A minibinder against an archaeal cofactor biosynthesis domain

The starting design was a helical minibinder of 66 residues that laid its second and third helices against a dinitrogenase iron-molybdenum cofactor biosynthesis domain-containing protein from a Candidatus Bathyarchaeota archaeon. Every structure here was modelled, and every verdict on binding came from computation rather than experiment.

Target sequence: MVKLKIAVPTKAYAGLEDVVSEVFGKAKTFTIVEVENGQIRNVHVIDNPAASYDYGSGPVAVKTLADLKVDFVLAAELGPGASGLLEHHNIRKVLVKPNTKVSDAVKENVAKLKV

Starting design: SEILEAIKAFAKEYYDDEEDIELMIEILYDYYMFIVEEDGPMSPEEFIKWLRKNAKKFDFKRRRKQ

Modelled complex:
């Protein structure tokens, strides 16, 4: 049984119908998708506590996801600093295009998430 | 560079072992780069000030001998 927790930086509260945000650290929300054996089992949306930071929102966002025990982030292109910090926390990234629907991003990348 | 030297000095406040210091330098440089990527330029002094303000949040462990 393979159970994975996926975070997607998102723009609102629409869950699977929301879209991947262009930004990570200052994203309004993170949509948390739980996948079990390749199937979506649970979806919930959290406010990103880092969004209110003037500086340092990125590291705060990563810490937030690490505390939630996220396995994967599906996000738009991330720079070397973002990638390095995610790796430090054992969070794997999967590159997706901004404004991709959350459900599509998860389904299109499910094979990478199983491996 | 000025940023790497500032980071190294900060890391040495927490660790004595060279391998631990080098790892901390790598991690803190990733913090810096991520901040610059999202928030724009930050001086070494501003970054160290930010680190000190937020040290408890990120669970930096002091490893100095008693």
């Amino acid at each position: 049984m393979v159970k994975l927790k996926i975070a997607v930086p998102t723009k609102a509260y629409a869950g699977l119908e929301d879209v991947v945000s262009e930004v990570f650290g200052k994203a309004k929300t993170f949509t948390i998708v739980e996948v079990e054996n390749g199937q979506i089992r649970n979806v919930h949306v959290i406010d990103n506590p880092a969004a209110s930071y003037d500086y340092g929102s990125g590291p705060v966002a990563v810490k937030t996801l690490a505390d939630l025990k996220v396995d994967f982030v599906l996000a738009a292109e991330l720079g070397p600093g973002a990638s390095g910090l995610l790796e430090h926390h054992n969070i794997r990234k999967v590159l997706v295009k901004p404004n991709t629907k959350v459900s599509d991003a998860v389904k299109e990348n499910v094979a990478k998430l199983k491996v | 560079s000025e940023i790497l030297e500032a980071i190294k000095a900060f890391a040495k406040e927490y660790y004595d072992d060279e391998e631990d210091i080098e790892l901390m330098i790598e991690i803190l440089y990733d913090y810096y780069m991520f901040i610059v990527e999202e928030d724009g330029p930050m001086s070494p002094e501003e970054f160290i000030k930010w680190l000190r303000k937020n040290a408890k949040k990120f669970d930096f462990k002091r490893r100095r001998k008693q």

The binder's second helix crossed two target helices, one carrying Gly58 and Pro59 and the other Gly81 and Leu85, and reached the loops bearing Lys26 and Tyr55. Its third helix lay along the target from Tyr53 to Lys63. Each new design was built from the best so far, called the working design, and compared with it. All replacements were in the binder.

The first design combined I27V and E38F. Binder Ile27 had rested against target His88, while Glu38 had hydrogen-bonded to target Ser57 and the backbone of Gly25. The variant was predicted to perform worse than the working design. It found no reliable placement on the target. Phenylalanine cannot make those hydrogen bonds, a plausible cost, although the shorter valine may also have mattered.

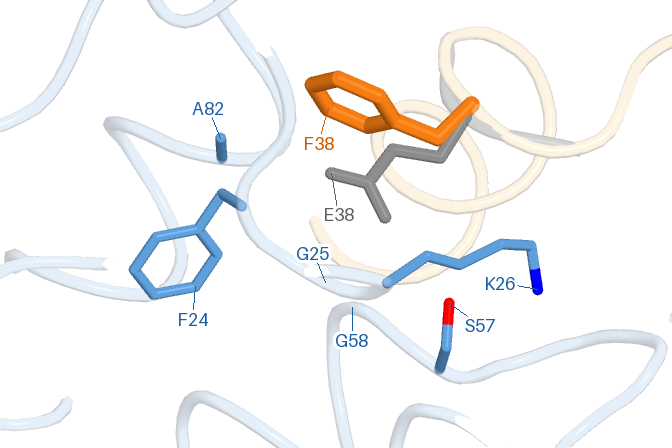
E38F, overlaid on the earlier pose, near target Gly25, Lys26 and Ser57, with the old side chain gray, the new one orange and target residues blue. These views use one predicted model apiece and draw its polar contacts as dashes; the discussion ignores those that don't recur across predictions.

E38Y alone replaced the same partner of target Gly25 and Ser57. Predicted binding went down, and the model could not settle on a pose. Tyrosine has a hydroxyl, but its bulky ring probably could not use a polar site that suited a flexible carboxylate.

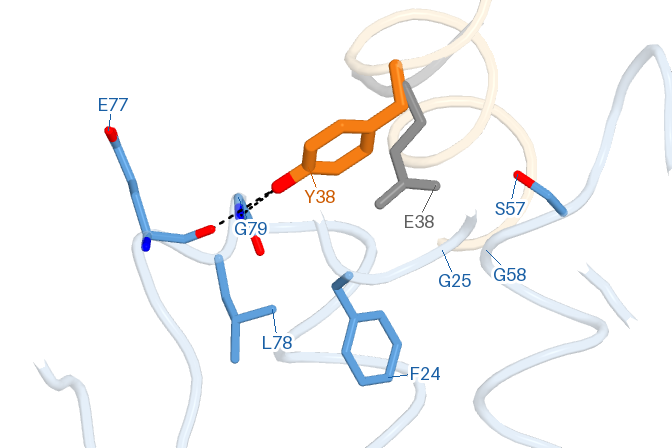
E38Y beside target Phe24, Gly25, Ser57 and Gly58.

N54A and F58L changed the third helix, where Asn54 had grazed target Tyr53 and Phe58 had covered target Pro59, Val60 and Lys63. This variant brought no predicted gain or loss, and the working design stayed. Ala54 made no lasting contact, and Leu58 only brushed Pro59 and Lys63, suggesting that this edge contributed little at that stage.

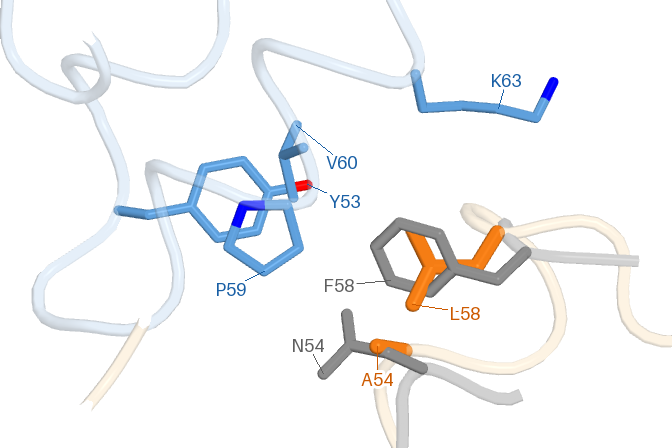
F58L and N54A with target Tyr53, Pro59, Val60 and Lys63.

Next came I27L and E37R. Ile27 had touched target His88, and Glu37 had lain against target Gly79 while hydrogen-bonding to the backbone of Gly81 and Ala82. Relative to the working design, predicted binding deteriorated, with no dependable pose. Those target residues begin a helix, where free backbone NH groups welcome a carboxylate, so arginine was the likelier culprit.

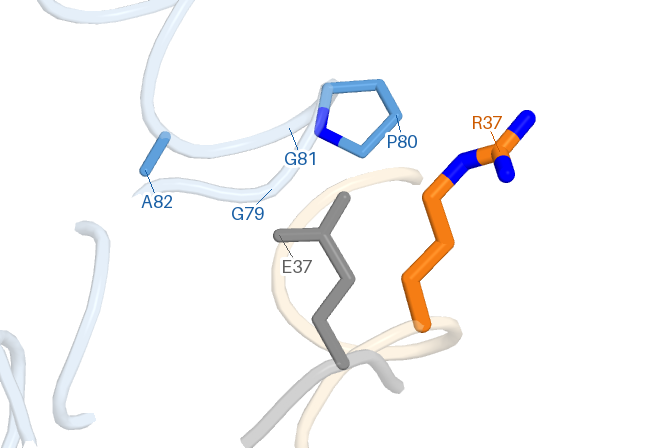
E37R by target Gly79, Pro80, Gly81 and Ala82.

F34R was paired with D59W. Phe34 had nestled among target Phe24, Gly58, Pro59, Val62, Gly81, Ala82 and Leu85, whereas loop residue Asp59 had only skimmed target Lys63. The variant performed worse in prediction, and its position was uncertain. Burying a charge in that nonpolar hollow would be costly, though the tryptophan was not tested separately.

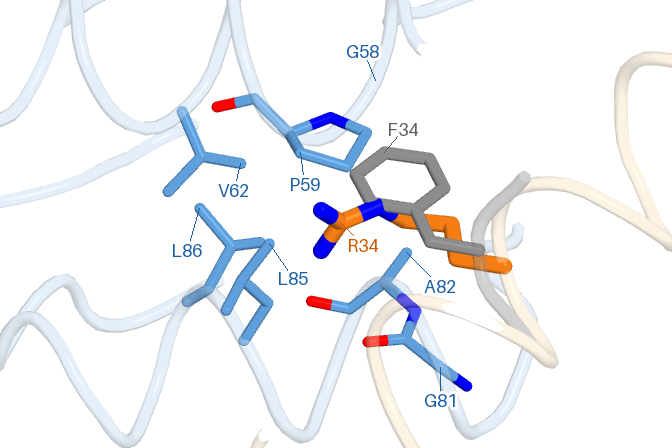
F34R, overlaid on the earlier pose, among target Pro59, Val62, Ala82 and Leu85.

E37P and G40Q replaced the glutamate bonded to target Gly81 and Ala82, and a loop glycine that had lightly touched target Tyr55. Computed binding fell, and no clear complex emerged. Proline may have both removed the hydrogen bonds and distorted the binder's helix, while glutamine may have restricted the turn after it.

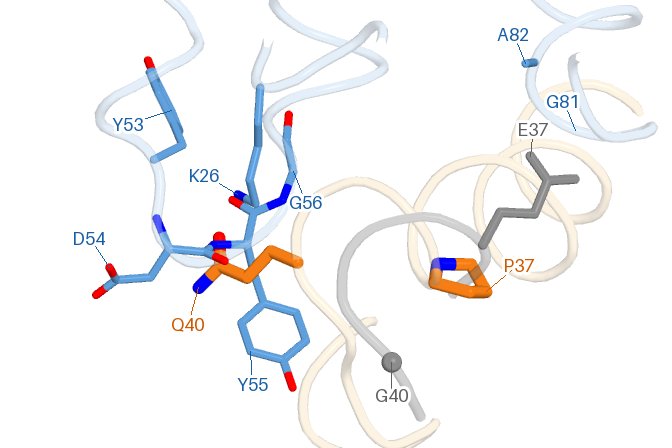
E37P and G40Q, overlaid on the earlier pose, with target Tyr55, Gly81 and Ala82.

Another design carried I35Q and M42W. Ile35 had contacted target Tyr55, Gly56 and Pro59, and Met42 had leaned on Tyr55. It was dropped, being predicted to bind worse. It had no trustworthy pose; a polar amide on a nonpolar patch or crowding by tryptophan could each have been responsible.

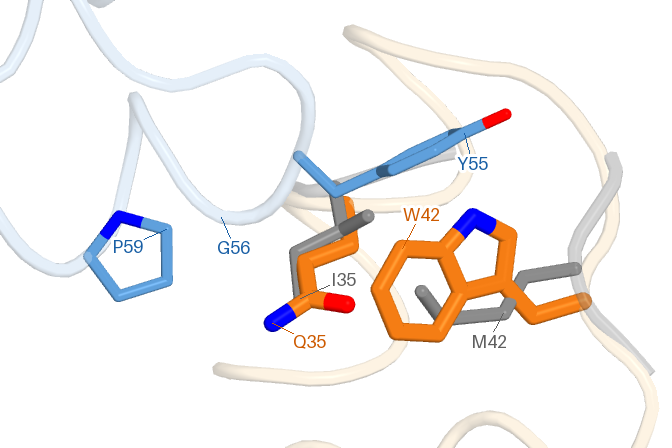
I35Q and M42W near target Tyr55, Gly56 and Pro59.

E37A and D39S shortened two acidic residues. Glu37 had bonded to the target backbone at Gly81 and Ala82. Asp39 had formed a salt bridge with target Lys26, touched Tyr55 and hydrogen-bonded to the backbone of Gly56. Predicted binding deteriorated. The binder's placement became unclear, probably because neither short, neutral side chain could stand in for a carboxylate.

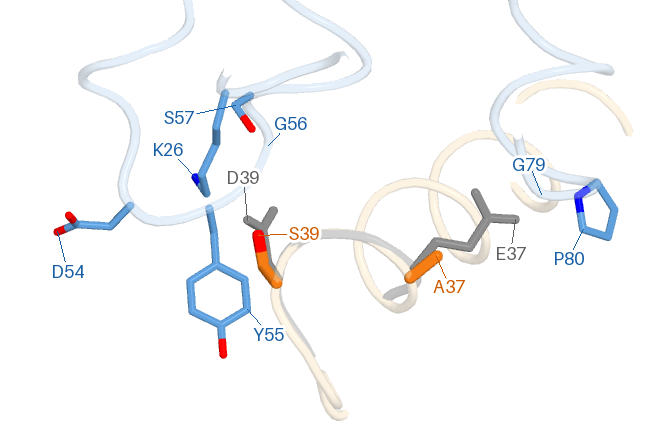
D39S and E37A, overlaid on the earlier pose, with target Lys26, Tyr55, Gly56 and Gly79.

D30Y replaced an aspartate that had sat against target Gly84. The variant was predicted to perform better and became the working design. Tyr30 reached target Leu85 as well as Gly84, and binder Met33 gained contact with target Gly81. Glycine leaves a flat, open patch on a helix, which a ring probably covered better than a small charged group.

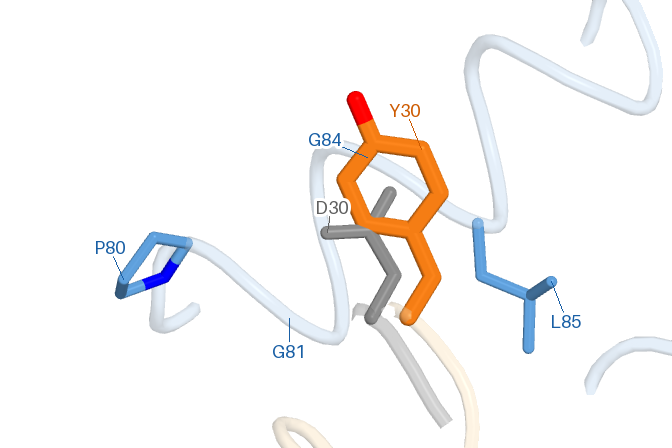
D30Y against target Gly81, Gly84 and Leu85.

I35K and D39P altered the isoleucine lying on target Gly56 and Pro59, and the aspartate linked to target Lys26, Tyr55 and Gly56. Predicted binding went down sharply, with no credible pose. The pair removed an acid and added a base near the target's lysine, and proline may also have disturbed the backbone.

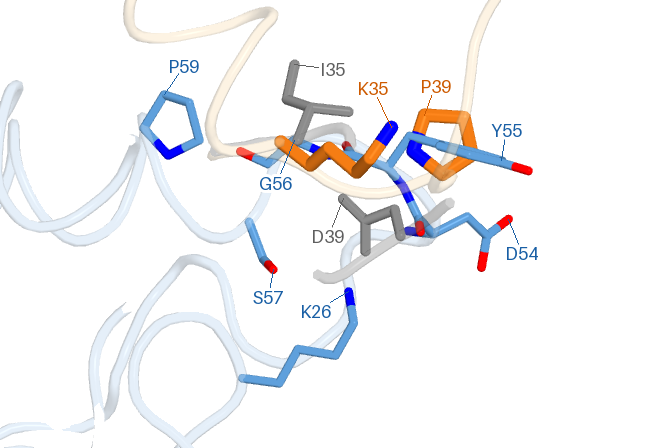
D39P and I35K, overlaid on the earlier pose, near target Lys26, Gly56 and Pro59.

F34D and D39M replaced the ring in the hollow between the target's helices and the salt-bridge partner of target Lys26. This variant was dropped, as it was expected to bind far worse. No pose could be assigned with confidence. As with arginine, a charge at position 34 probably suited the hollow poorly, and methionine could not pair with the lysine.

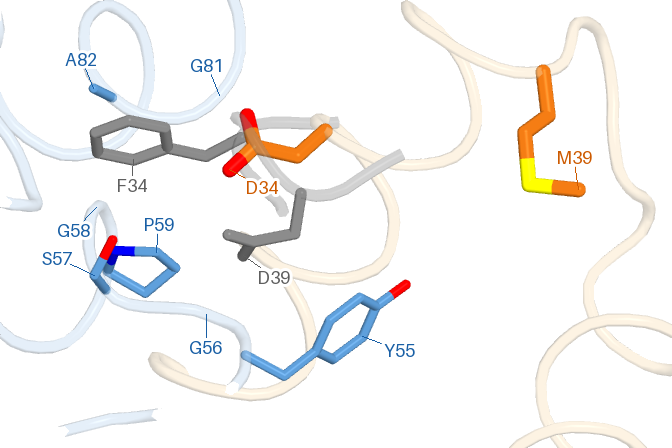
F34D and D39M with target Tyr55, Gly56, Pro59, Gly81 and Ala82.

K57I changed a third-helix lysine that by then made only glancing contact with target Tyr53 and Lys63. Predicted binding improved, and the replacement was carried forward. Ile57 settled against Tyr53. A branched hydrocarbon probably suited that ring better, and removing a positive charge near target Lys63 may have helped.

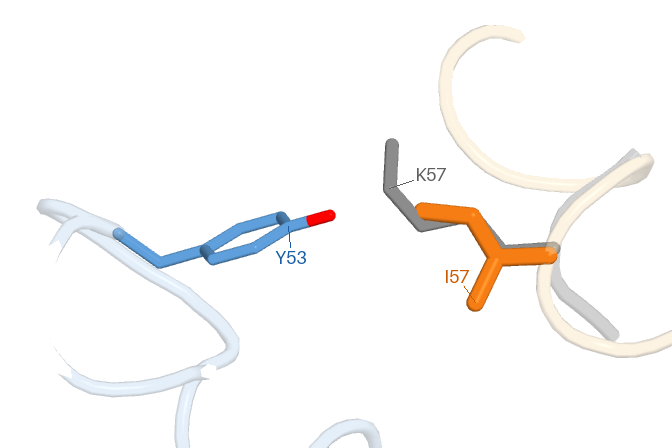
K57I next to target Tyr53.

I27L returned, this time with Y31S. Ile27 had touched target His88, and Tyr31 had lain on target Pro59 and Leu85. The variant performed better in prediction, and both replacements entered the working design. Leu27 reached His88 and His89, while Ser31 kept only Pro59. Binder Glu26 gained a hydrogen bond to His88, and contact with target Val60 passed from binder Phe58, which also left Lys63, to Ile57. The smaller serine may have let the helices reseat, but neither replacement could be credited alone.

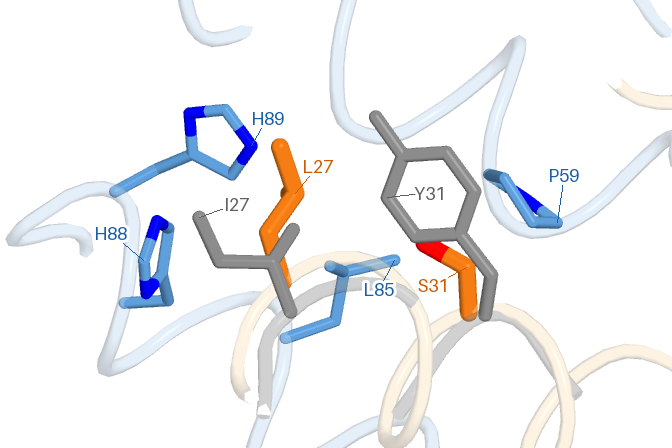
I27L and Y31S with target Pro59, Leu85, His88 and His89.

S31D then replaced that serine on target Pro59. Computed binding went down. Asp31 still touched Pro59 and binder Phe58 regained target Val60, but Ile57 lost it, and the bond from binder Glu26 to target His88 disappeared. The position had accommodated both tyrosine and serine, so charge beside a nonpolar surface was a likelier problem than size.

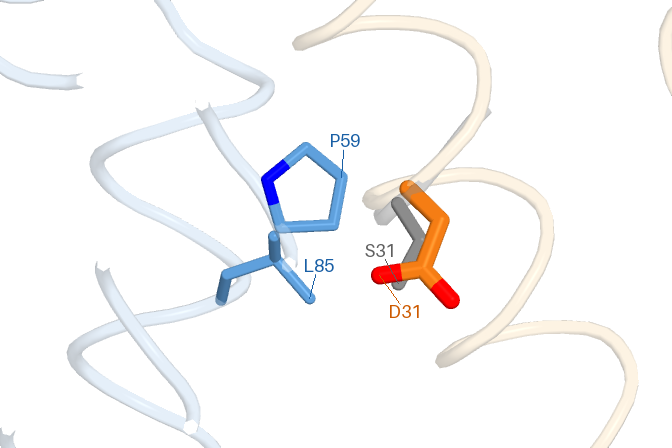
S31D near target Pro59 and Leu85.

F34I and E37F changed the ring in the hollow and the glutamate that had lain along target Gly79 to Gly81, bonding to the backbone of Gly81 and Ala82. The variant was dropped for weaker predicted binding. Ile34 remained in the hollow and touched Leu85 but no longer reached Phe24 or Val62, and Phe37 merely grazed target Glu77. New nonpolar contacts farther along the binder's helix apparently did not repay the shallower fit and lost hydrogen bonds.

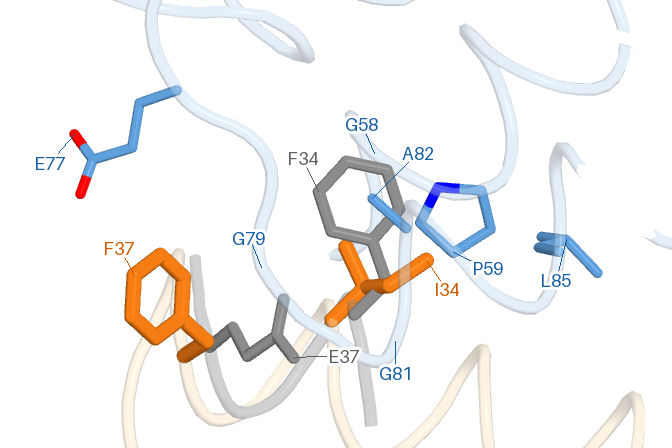
F34I and E37F with target Pro59, Glu77, Gly81, Ala82 and Leu85.

W50Y was combined with D59G. Trp50 had hydrogen-bonded to the backbone of target Tyr55 and touched Gly56 and Pro59, while Asp59 had been at the fringe of target Lys63. Predicted binding improved, and both were retained. Tyr50 lay against Tyr55 and Gly56 and bonded to the Gly56 backbone, while Gly59 made no stable contact. Binder Asn54 gained a hydrogen bond to target Tyr53, and Phe58 recovered Val60 and Lys63. In exchange, binder Glu26, Phe34 and Ile57 lost target His88, Pro59 and Tyr53, respectively. The smaller ring may have seated the third helix better, though a more flexible loop could also have contributed.

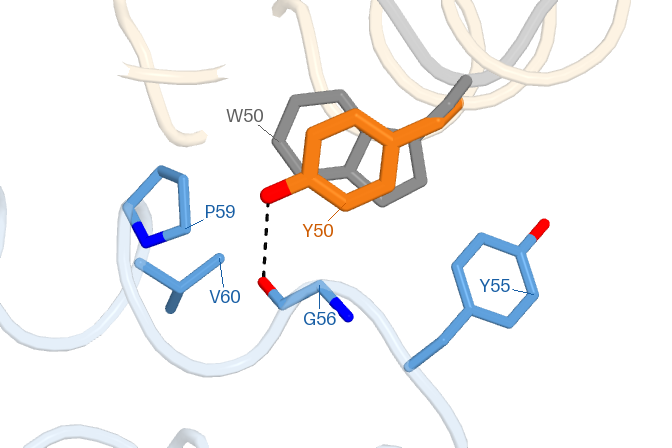
W50Y beside target Tyr55, Gly56, Pro59 and Val60.

E37A and E38M replaced neighbouring glutamates. Glu37 had bonded to the target backbone at Gly81 and Ala82, and Glu38 to Ser57 and the backbone of Gly25 and Gly58. The variant was predicted to perform worse than the working design. Ala37 lost steady contact, and Met38 lay against Gly25 and Lys26 without hydrogen bonding. Nonpolar contact seemed a poor substitute at these sites, even with some new binder contacts to target Tyr55.

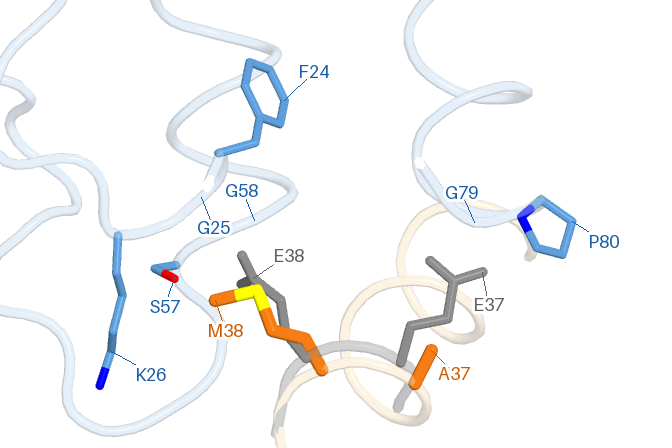
E38M and E37A with target Gly25, Lys26, Ser57, Gly58 and Gly79.

The best design overall therefore carried I27L, D30Y, Y31S, W50Y, K57I and D59G. It was predicted to bind far better than the start, with a confidently modelled interface.

Final design: SEILEAIKAFAKEYYDDEEDIELMIELLYYSYMFIVEEDGPMSPEEFIKYLRKNAKIFGFKRRRKQ

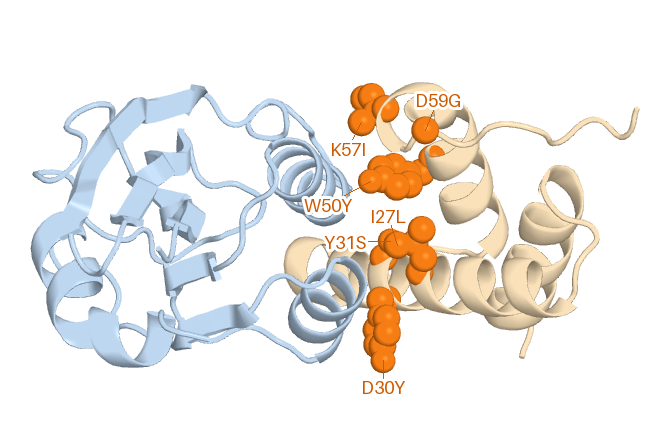
The whole final complex, with the target pale blue, the binder pale orange and the side chains that differ from the start as orange spheres.

The predictions favored a binder with phenylalanine at position 34, deep between the target's helices, and nonpolar Ile35 over target Gly56 and Pro59. Beside them they favored three acids: Glu37 at the backbone of target Gly81 and Ala82, Glu38 at Gly25, Ser57 and Gly58, and Asp39 at Lys26 and Gly56. Every design that altered one of these positions fared worse, although only Glu38 was replaced alone.

Around that core, the predictions favored an aromatic ring at binder position 30 over target Gly84 and Leu85, and isoleucine over lysine at 57. Leucine at 27 with serine at 31, and tyrosine at 50 with glycine at 59, were supported only as pairs. The changes to avoid were charge at 31, 34 or 35, proline at 37 or 39, and any exchange of the three acids for side chains unable to make their polar contacts.